Editing a minibinder against CynR

The target was the HTH-type transcriptional regulator CynR from Silicimonas sp., possibly just one domain of it: MNPLTMKHLRYFEALARLGHFGRAAEDCAITQPALSMQIRELEEIVGAPLVERAARQIRLTALGEDFAARARDPARGRRAG

The starting design was a 69-residue minibinder: SKEEAVEEAIEYYKEEHGMSEETERKARRILRAAIDAVENSPEPTEEDFKLMVAFREFILNQLVKEENQ

The two are predicted to dock like this:
Amino acid sequence: MNPLTMKHLRYFEALARLGHFGRAAEDCAITQPALSMQIRELEEIVGAPLVERAARQIRLTALGEDFAARARDPARGRRAG
Amino acid sequence: SKEEAVEEAIEYYKEEHGMSEETERKARRILRAAIDAVENSPEPTEEDFKLMVAFREFILNQLVKEENQ
Repeated sequence: MNPLTMKHLRYFEALARLGHFGRAAEDCAITQPALSMQIRELEEIVGAPLVERAARQIRLTALGEDFAARARDPARGRRAG
Repeated sequence: SKEEAVEEAIEYYKEEHGMSEETERKARRILRAAIDAVENSPEPTEEDFKLMVAFREFILNQLVKEENQ
């Protein structure tokens, strides 16, 4: 299993915010295949899918939506610390 | 310290929801990996720390939900 990196987290945040692999890849200054690979690695580390890949659009899974919401407002989703 | 924050968060979720020994080990492994991700990142930004904190909360909630279904 590949180690977790800040790139995994940054790339997922960009994907969630922009809603498109192509746009997120441009925002991150990487190729779309590289972005997709990093998201798959993150999903392996988490142990569940974060993104549902429909035909031409992506949708976040319920799990992916939960992570995205916490990333937008960590204070709201945090109980301690 | 970041390690203290990890243990405090795990203890909080254990008291609130219960957590098996296996789930504690998995949580510690993943949360320590998140600390390493920040520490291995050159010049992490404030947004990077926010993402790490968000990921910590996300993982703890997910692992507790999976155990308690």

The site combined a hydrophobic patch, including the target's Leu4, Met6, Leu9, Val46, Leu63 and Phe67, with charged neighbors such as Arg10, Glu13 and Arg70. The binder met it mainly through helix 3, helped by helix 2 and the loop between them. All structures and binding effects described here came from computation, and none from experiment. Each round edited the incumbent, the best binder so far, and was judged against it.

Round 1 tried Lys50Tyr + Phe55Leu, and predicted affinity fell sharply. In helix 3, Lys50 had rested on the target's Pro74, and Phe55 on its Leu4, Leu9, Val46 and Phe67. Leucine may have been too small for that patch, but the variant could not be placed reliably, and either edit could have been responsible.

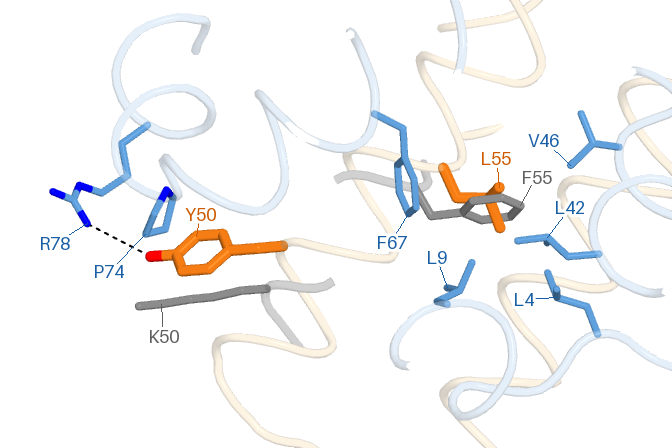
Phe55Leu + Lys50Tyr near target Leu9, Phe67 and Pro74, with old side chains gray, new ones orange and target residues blue. Dashes in these pictures mark polar contacts in a single prediction; the text follows the consensus of the predictions, so the two can differ.

With Val38Leu + Glu57Gln in round 2, the design was predicted to bind better and became the incumbent. Leu38, in helix 2, kept valine's contact with the target's Met6, while Gln57, in helix 3, still only grazed its Arg70 and Gly77. Leucine's longer reach may have improved the fit, though such similar contacts explained little.

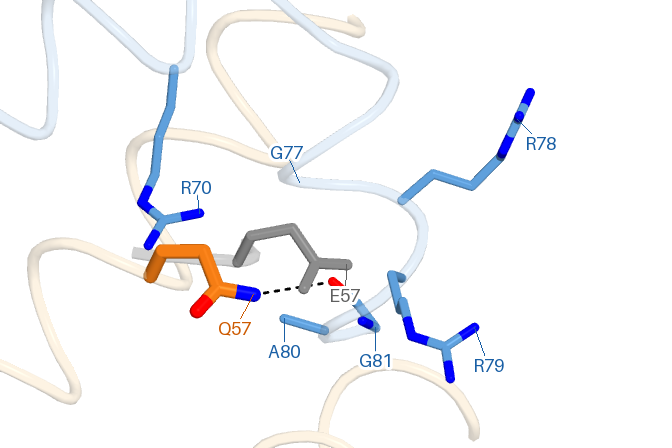
Glu57Gln beside target Arg70, Gly77 and Arg78.

Round 3, Ala5Ser + Asp48Trp + Asn61Ile, brought a large fall in predicted affinity. The binder's Ala5 had lain outside the interface and its Asn61 at the edge, but its Asp48 had touched the target's Met6 and formed a salt bridge with Arg10. A bulky, neutral tryptophan could not supply that charge. This was a plausible cause, although no dependable pose emerged.

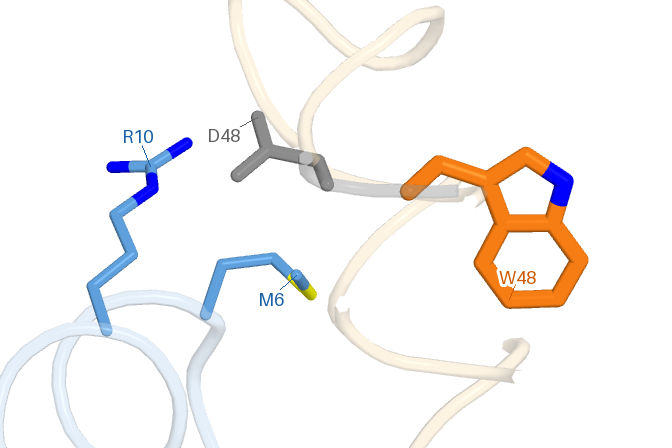
Asp48Trp, overlaid on the earlier design's pose, with target Met6 and Arg10.

Arg56Met + Gln57Phe, in round 4, was predicted to bind worse. Position 56 made no lasting contact either way. Phe57 only skimmed the target's Arg70, and the binder's Leu51 lost touch with target Phe67. The aromatic ring apparently found little to bury itself against on this polar edge.

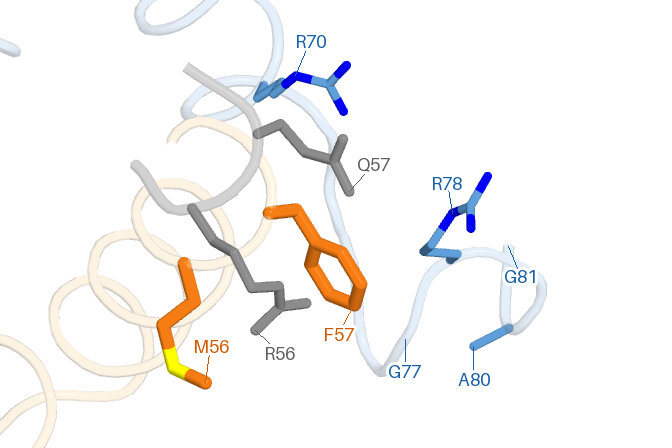
Gln57Phe + Arg56Met near target Arg70, Gly77 and Gly81.

Predicted affinity fell with Leu51Gln + Gln57Asn in round 5. Gln51 retained leucine's contacts with the target's Arg10 and Glu13 but not Phe67, and Asn57 stayed peripheral. The binder's Ser41 also lost its hydrogen bond to target Arg10, and its Glu47 came close to the like-charged target Glu13. A polar amide at position 51 probably suited the hydrophobic patch less well.

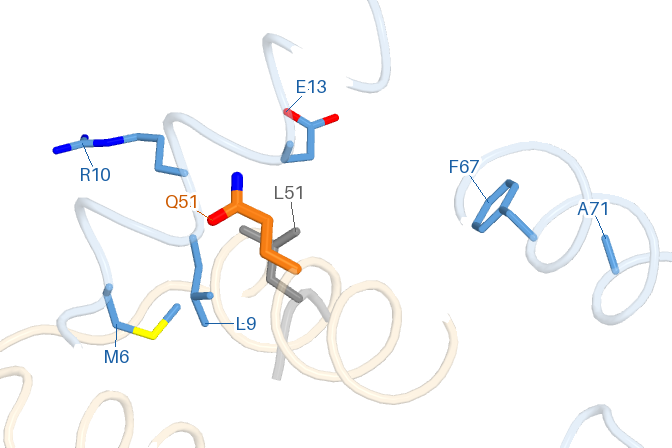
Leu51Gln among target Leu9, Arg10, Glu13 and Phe67.

Round 6 introduced Ala37Gly + Ser41Val, which was predicted to bind worse. Ala37, in helix 2, had nestled against the target's Leu4, Thr5 and Met6, whereas glycine hardly reached them. In the loop, Val41 still met target Met6 but had no hydroxyl for Arg10. Both losses may have mattered, and glycine also tends to destabilize helices.

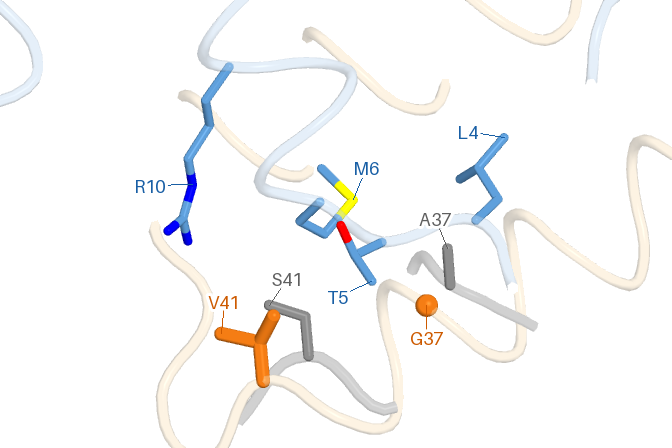
Ala37Gly + Ser41Val beside target Leu4, Thr5, Met6 and Arg10.

Lys50Glu + Asn61Asp left predicted affinity about level in round 7, and the incumbent stayed. Both residues had been marginal contacts. Now Glu50 lay on the target's Pro74 and formed a salt bridge with its Arg78, while Asp61 paired with its Arg70. Packing lost elsewhere, including that of binder Ala33 on target Leu4, may have offset these attractions.

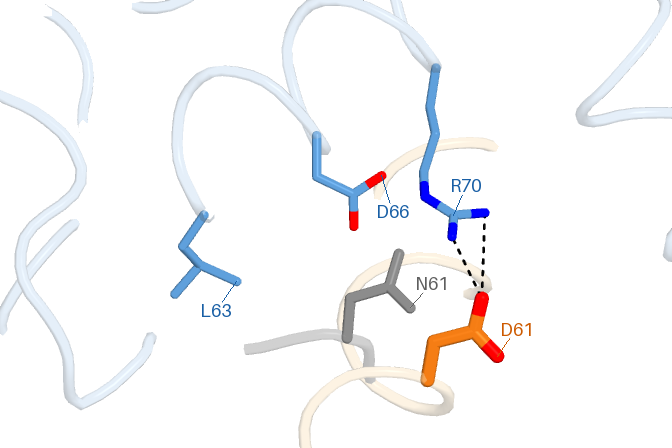
Asn61Asp with target Leu63, Asp66 and Arg70.

In round 8, Tyr13Trp + Gln62His raised predicted affinity greatly and gave a new incumbent. Trp13, in helix 1, brushed the target's Arg70 and Ala80, where tyrosine had made no steady contact. His62, in helix 3, kept glutamine's packing on target Leu63 and added a hydrogen bond to the backbone of target Val46, which the binder's Phe58 now touched again. The rigid imidazole may have anchored this end of the helix, though neither edit was tested alone.

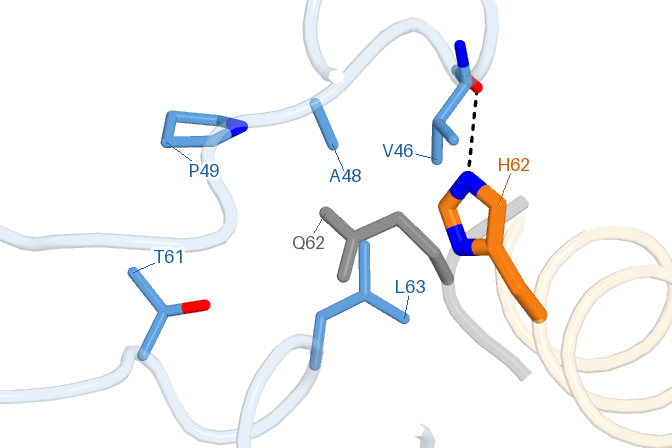
Gln62His near target Val46 and Leu63.

Round 9 tested Phe58Ala + Asn61Asp, with little change in predicted affinity, and was not kept. Phe58 had covered the target's Val46, Leu50, Leu63 and Phe67; alanine reached only Asp66 and Phe67. Asp61 this time sat near the target's Asp66, a like charge. New packing by the binder's Ile30 on target Val46, and its Leu51 and Ala54 on target Phe67, perhaps compensated.

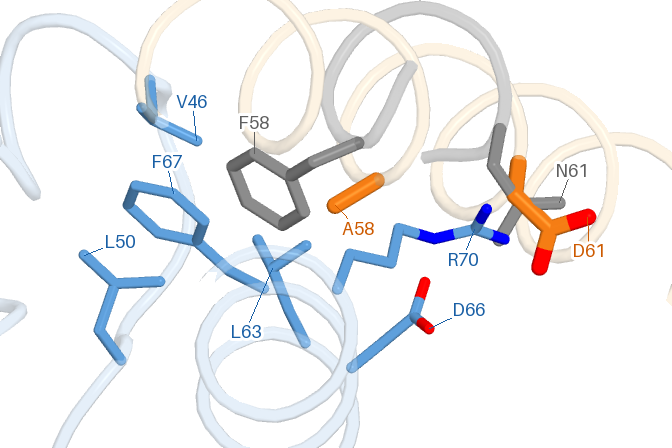
Phe58Ala + Asn61Asp near target Val46, Leu63, Asp66 and Phe67.

Lys26Glu + Glu47Arg + Lys50Glu was predicted to bind better in round 10, and all three edits were carried forward. Position 26 remained outside the interface. Arg47, early in helix 3, gained a salt bridge to the target's Glu13 and a hydrogen bond to its Ala71 backbone. Glu50 kept lysine's contact with target Pro74 and paired with Arg78. Matching the target's charges probably helped, although Lys50Glu had brought no net gain alongside Asn61Asp.

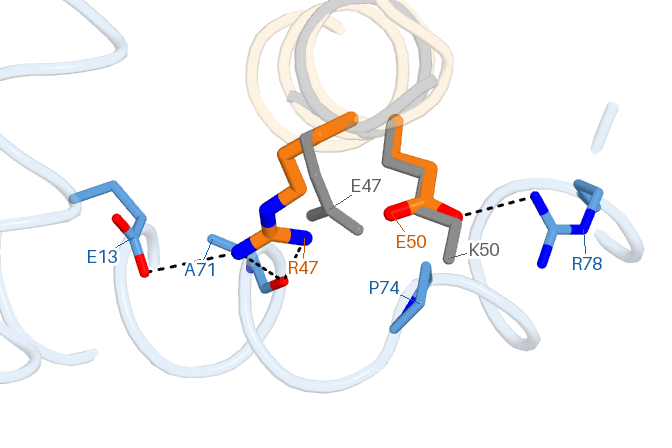
Lys50Glu + Glu47Arg with target Glu13, Ala71, Pro74 and Arg78.

Round 11 combined Glu46Arg + Arg47Tyr + Gln57Met, and predicted affinity dropped. Tyr47 hydrogen-bonded to the target's Glu13 but gave up the salt bridge and the backbone bond. Gln57 had by now settled against target Arg70, Gly77 and Ala80, of which methionine kept only Arg70. The binder's Arg46 also approached the positive target Arg78. Any of these changes could have contributed.

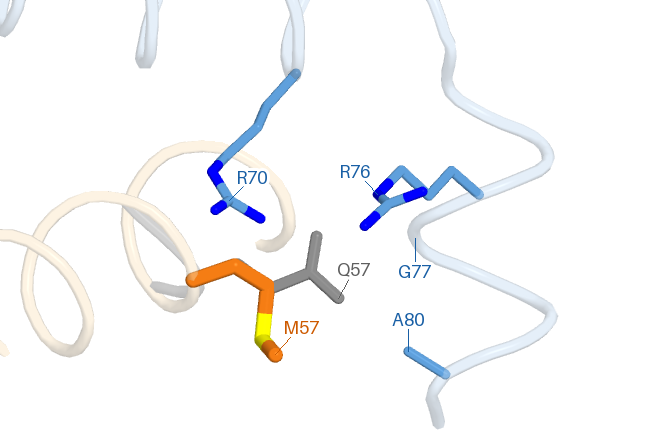
Gln57Met beside target Arg70, Gly77 and Ala80.

Predicted affinity held roughly steady with Arg32Ser + Glu46Arg in round 12, so the incumbent remained. Position 32, in helix 2, stayed clear of the target. The binder's Glu46 had only grazed target Arg78, and its replacement made no lasting contact. This suggested that the edits at 47 and 57 had mattered more in round 11.

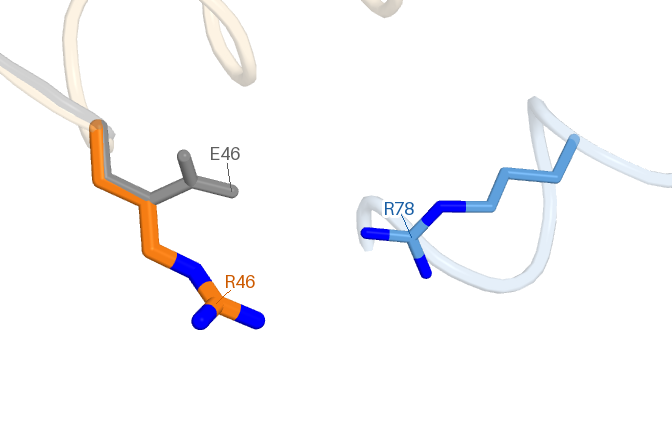
Glu46Arg near target Arg78.

Round 13, Ser41Ala + Pro42Gly + Asn68Arg, was predicted to bind about as well as the incumbent and was set aside. Positions 42 and 68 did not engage the target. Ala41 still touched the target's Met6 but lost the hydrogen bond to Arg10. That bond therefore seemed dispensable, which pointed to Gly37 or valine's branched shape as the trouble in round 6.

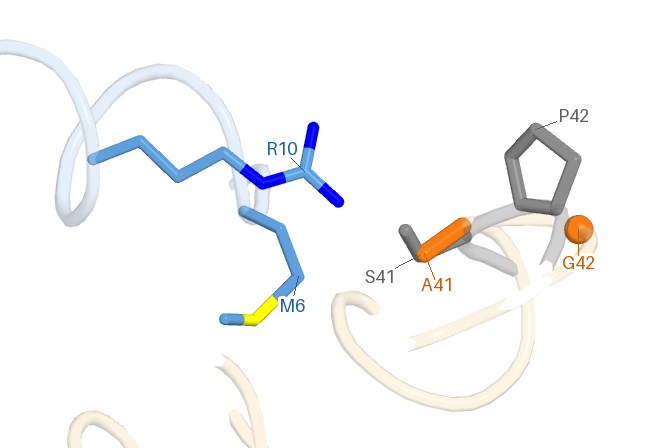
Ser41Ala + Pro42Gly near target Met6 and Arg10.

Val6Met + Glu46Arg made no appreciable difference to predicted affinity in round 14 and was not adopted. The binder's position 6, in helix 1, stayed away from the target, and its Arg46 again found no partner. Little at the interface had changed.

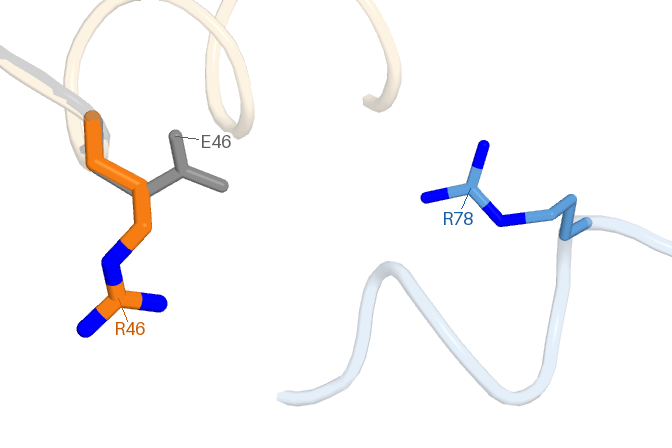
Glu46Arg and the target's Arg78.

In round 15, Ala34Trp + Ala37Val was predicted to bind far worse. Despite its size, Trp34 only grazed the target's Leu4, as alanine had, and Val37 kept its contacts with target Leu4, Thr5 and Met6. However, the binder's Leu38 and Ser41 came off target Met6, which binder Met52 now met, and Ser41 lost target Arg10. The added bulk probably pushed helix 2 out of position.

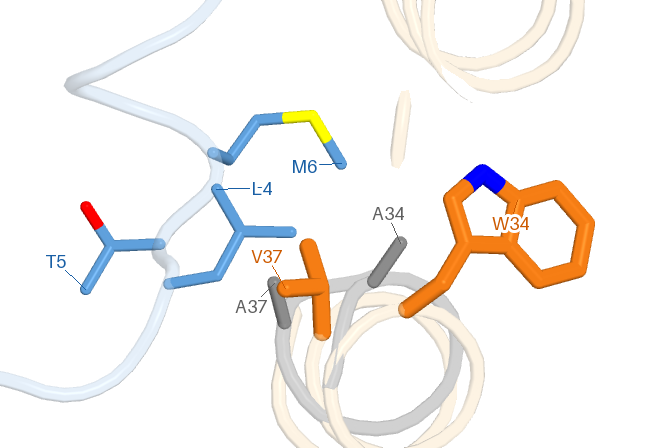
Ala37Val + Ala34Trp beside target Leu4, Thr5 and Met6.

Predicted affinity fell steeply with Asp48Asn + Phe55Arg in round 16. Asparagine removed the charge that had paired with the target's Arg10, and arginine put a charge where phenylalanine had met target Leu4, Leu9, Val46 and Phe67. Both were chemically unfavorable, but the variant had no trustworthy pose, and their effects could not be separated.

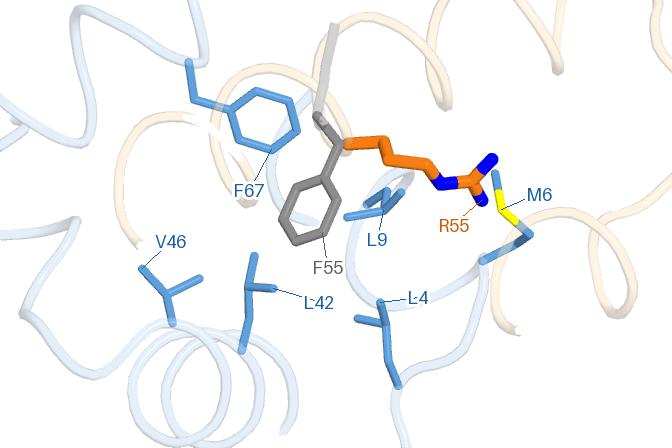
Phe55Arg, overlaid on the earlier design's pose, among target Leu4, Leu9, Val46 and Phe67.

Round 17 tried Arg56Thr + Ile59Leu, leaving predicted affinity essentially unchanged and the incumbent in place. Thr56 lost the hydrogen bond that arginine had by then formed with the target's Gly81 backbone, and Leu59 lost isoleucine's contact with target Val46. These contacts apparently contributed little.

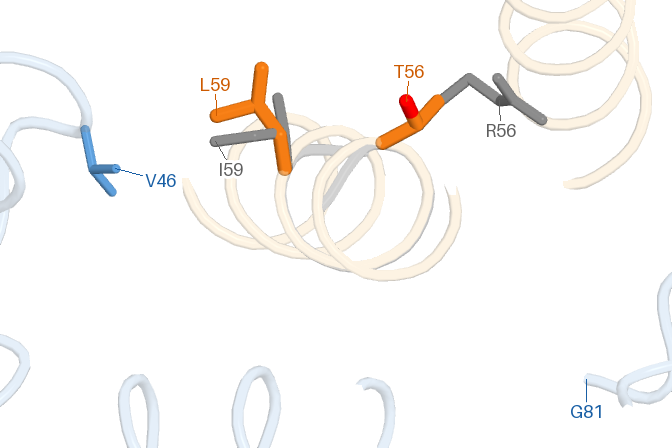
Ile59Leu + Arg56Thr with target Val46 and Gly81.

The best design was thus that of round 10, carrying Tyr13Trp + Lys26Glu + Val38Leu + Glu47Arg + Lys50Glu + Glu57Gln + Gln62His. Its interface was modelled with confidence, and it was predicted to bind far better than the start.

Its sequence was: SKEEAVEEAIEYWKEEHGMSEETEREARRILRAAIDALENSPEPTERDFELMVAFRQFILNHLVKEENQ

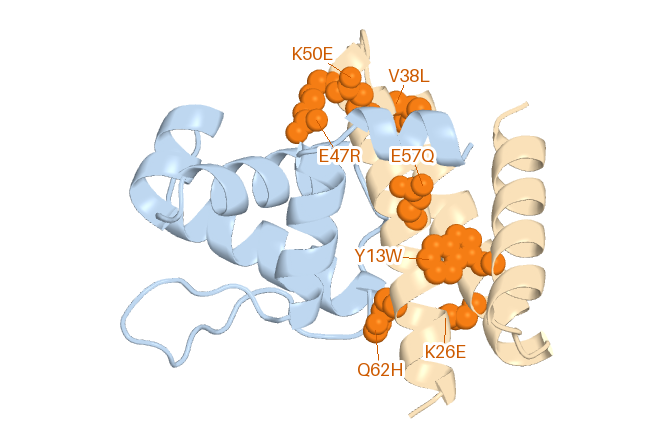
The whole final complex, with the target pale blue, the binder pale orange and side chains differing from the start as orange spheres.

The predictions favored a hydrophobic center ringed by matched polar groups, although edits came in combinations and individual roles remained inferences. At the center, the binder's Phe55 covered the target's nonpolar patch with Leu51 beside it, while a small Ala37 and an aliphatic Leu38 fitted against target Met6. Around them, the preferred pairings were binder Asp48 with target Arg10, binder Arg47 with target Glu13, and binder Glu50 with target Arg78. Glutamine suited binder position 57, and the largest predicted gain came from His62, bonded to the target's backbone, together with Trp13. Binder positions 46, 56, 58 and 59 appeared more tolerant. The predictions argued against replacing Phe55 or Asp48, making position 51 polar, putting glycine at 37, or crowding positions 34 and 37 with larger side chains.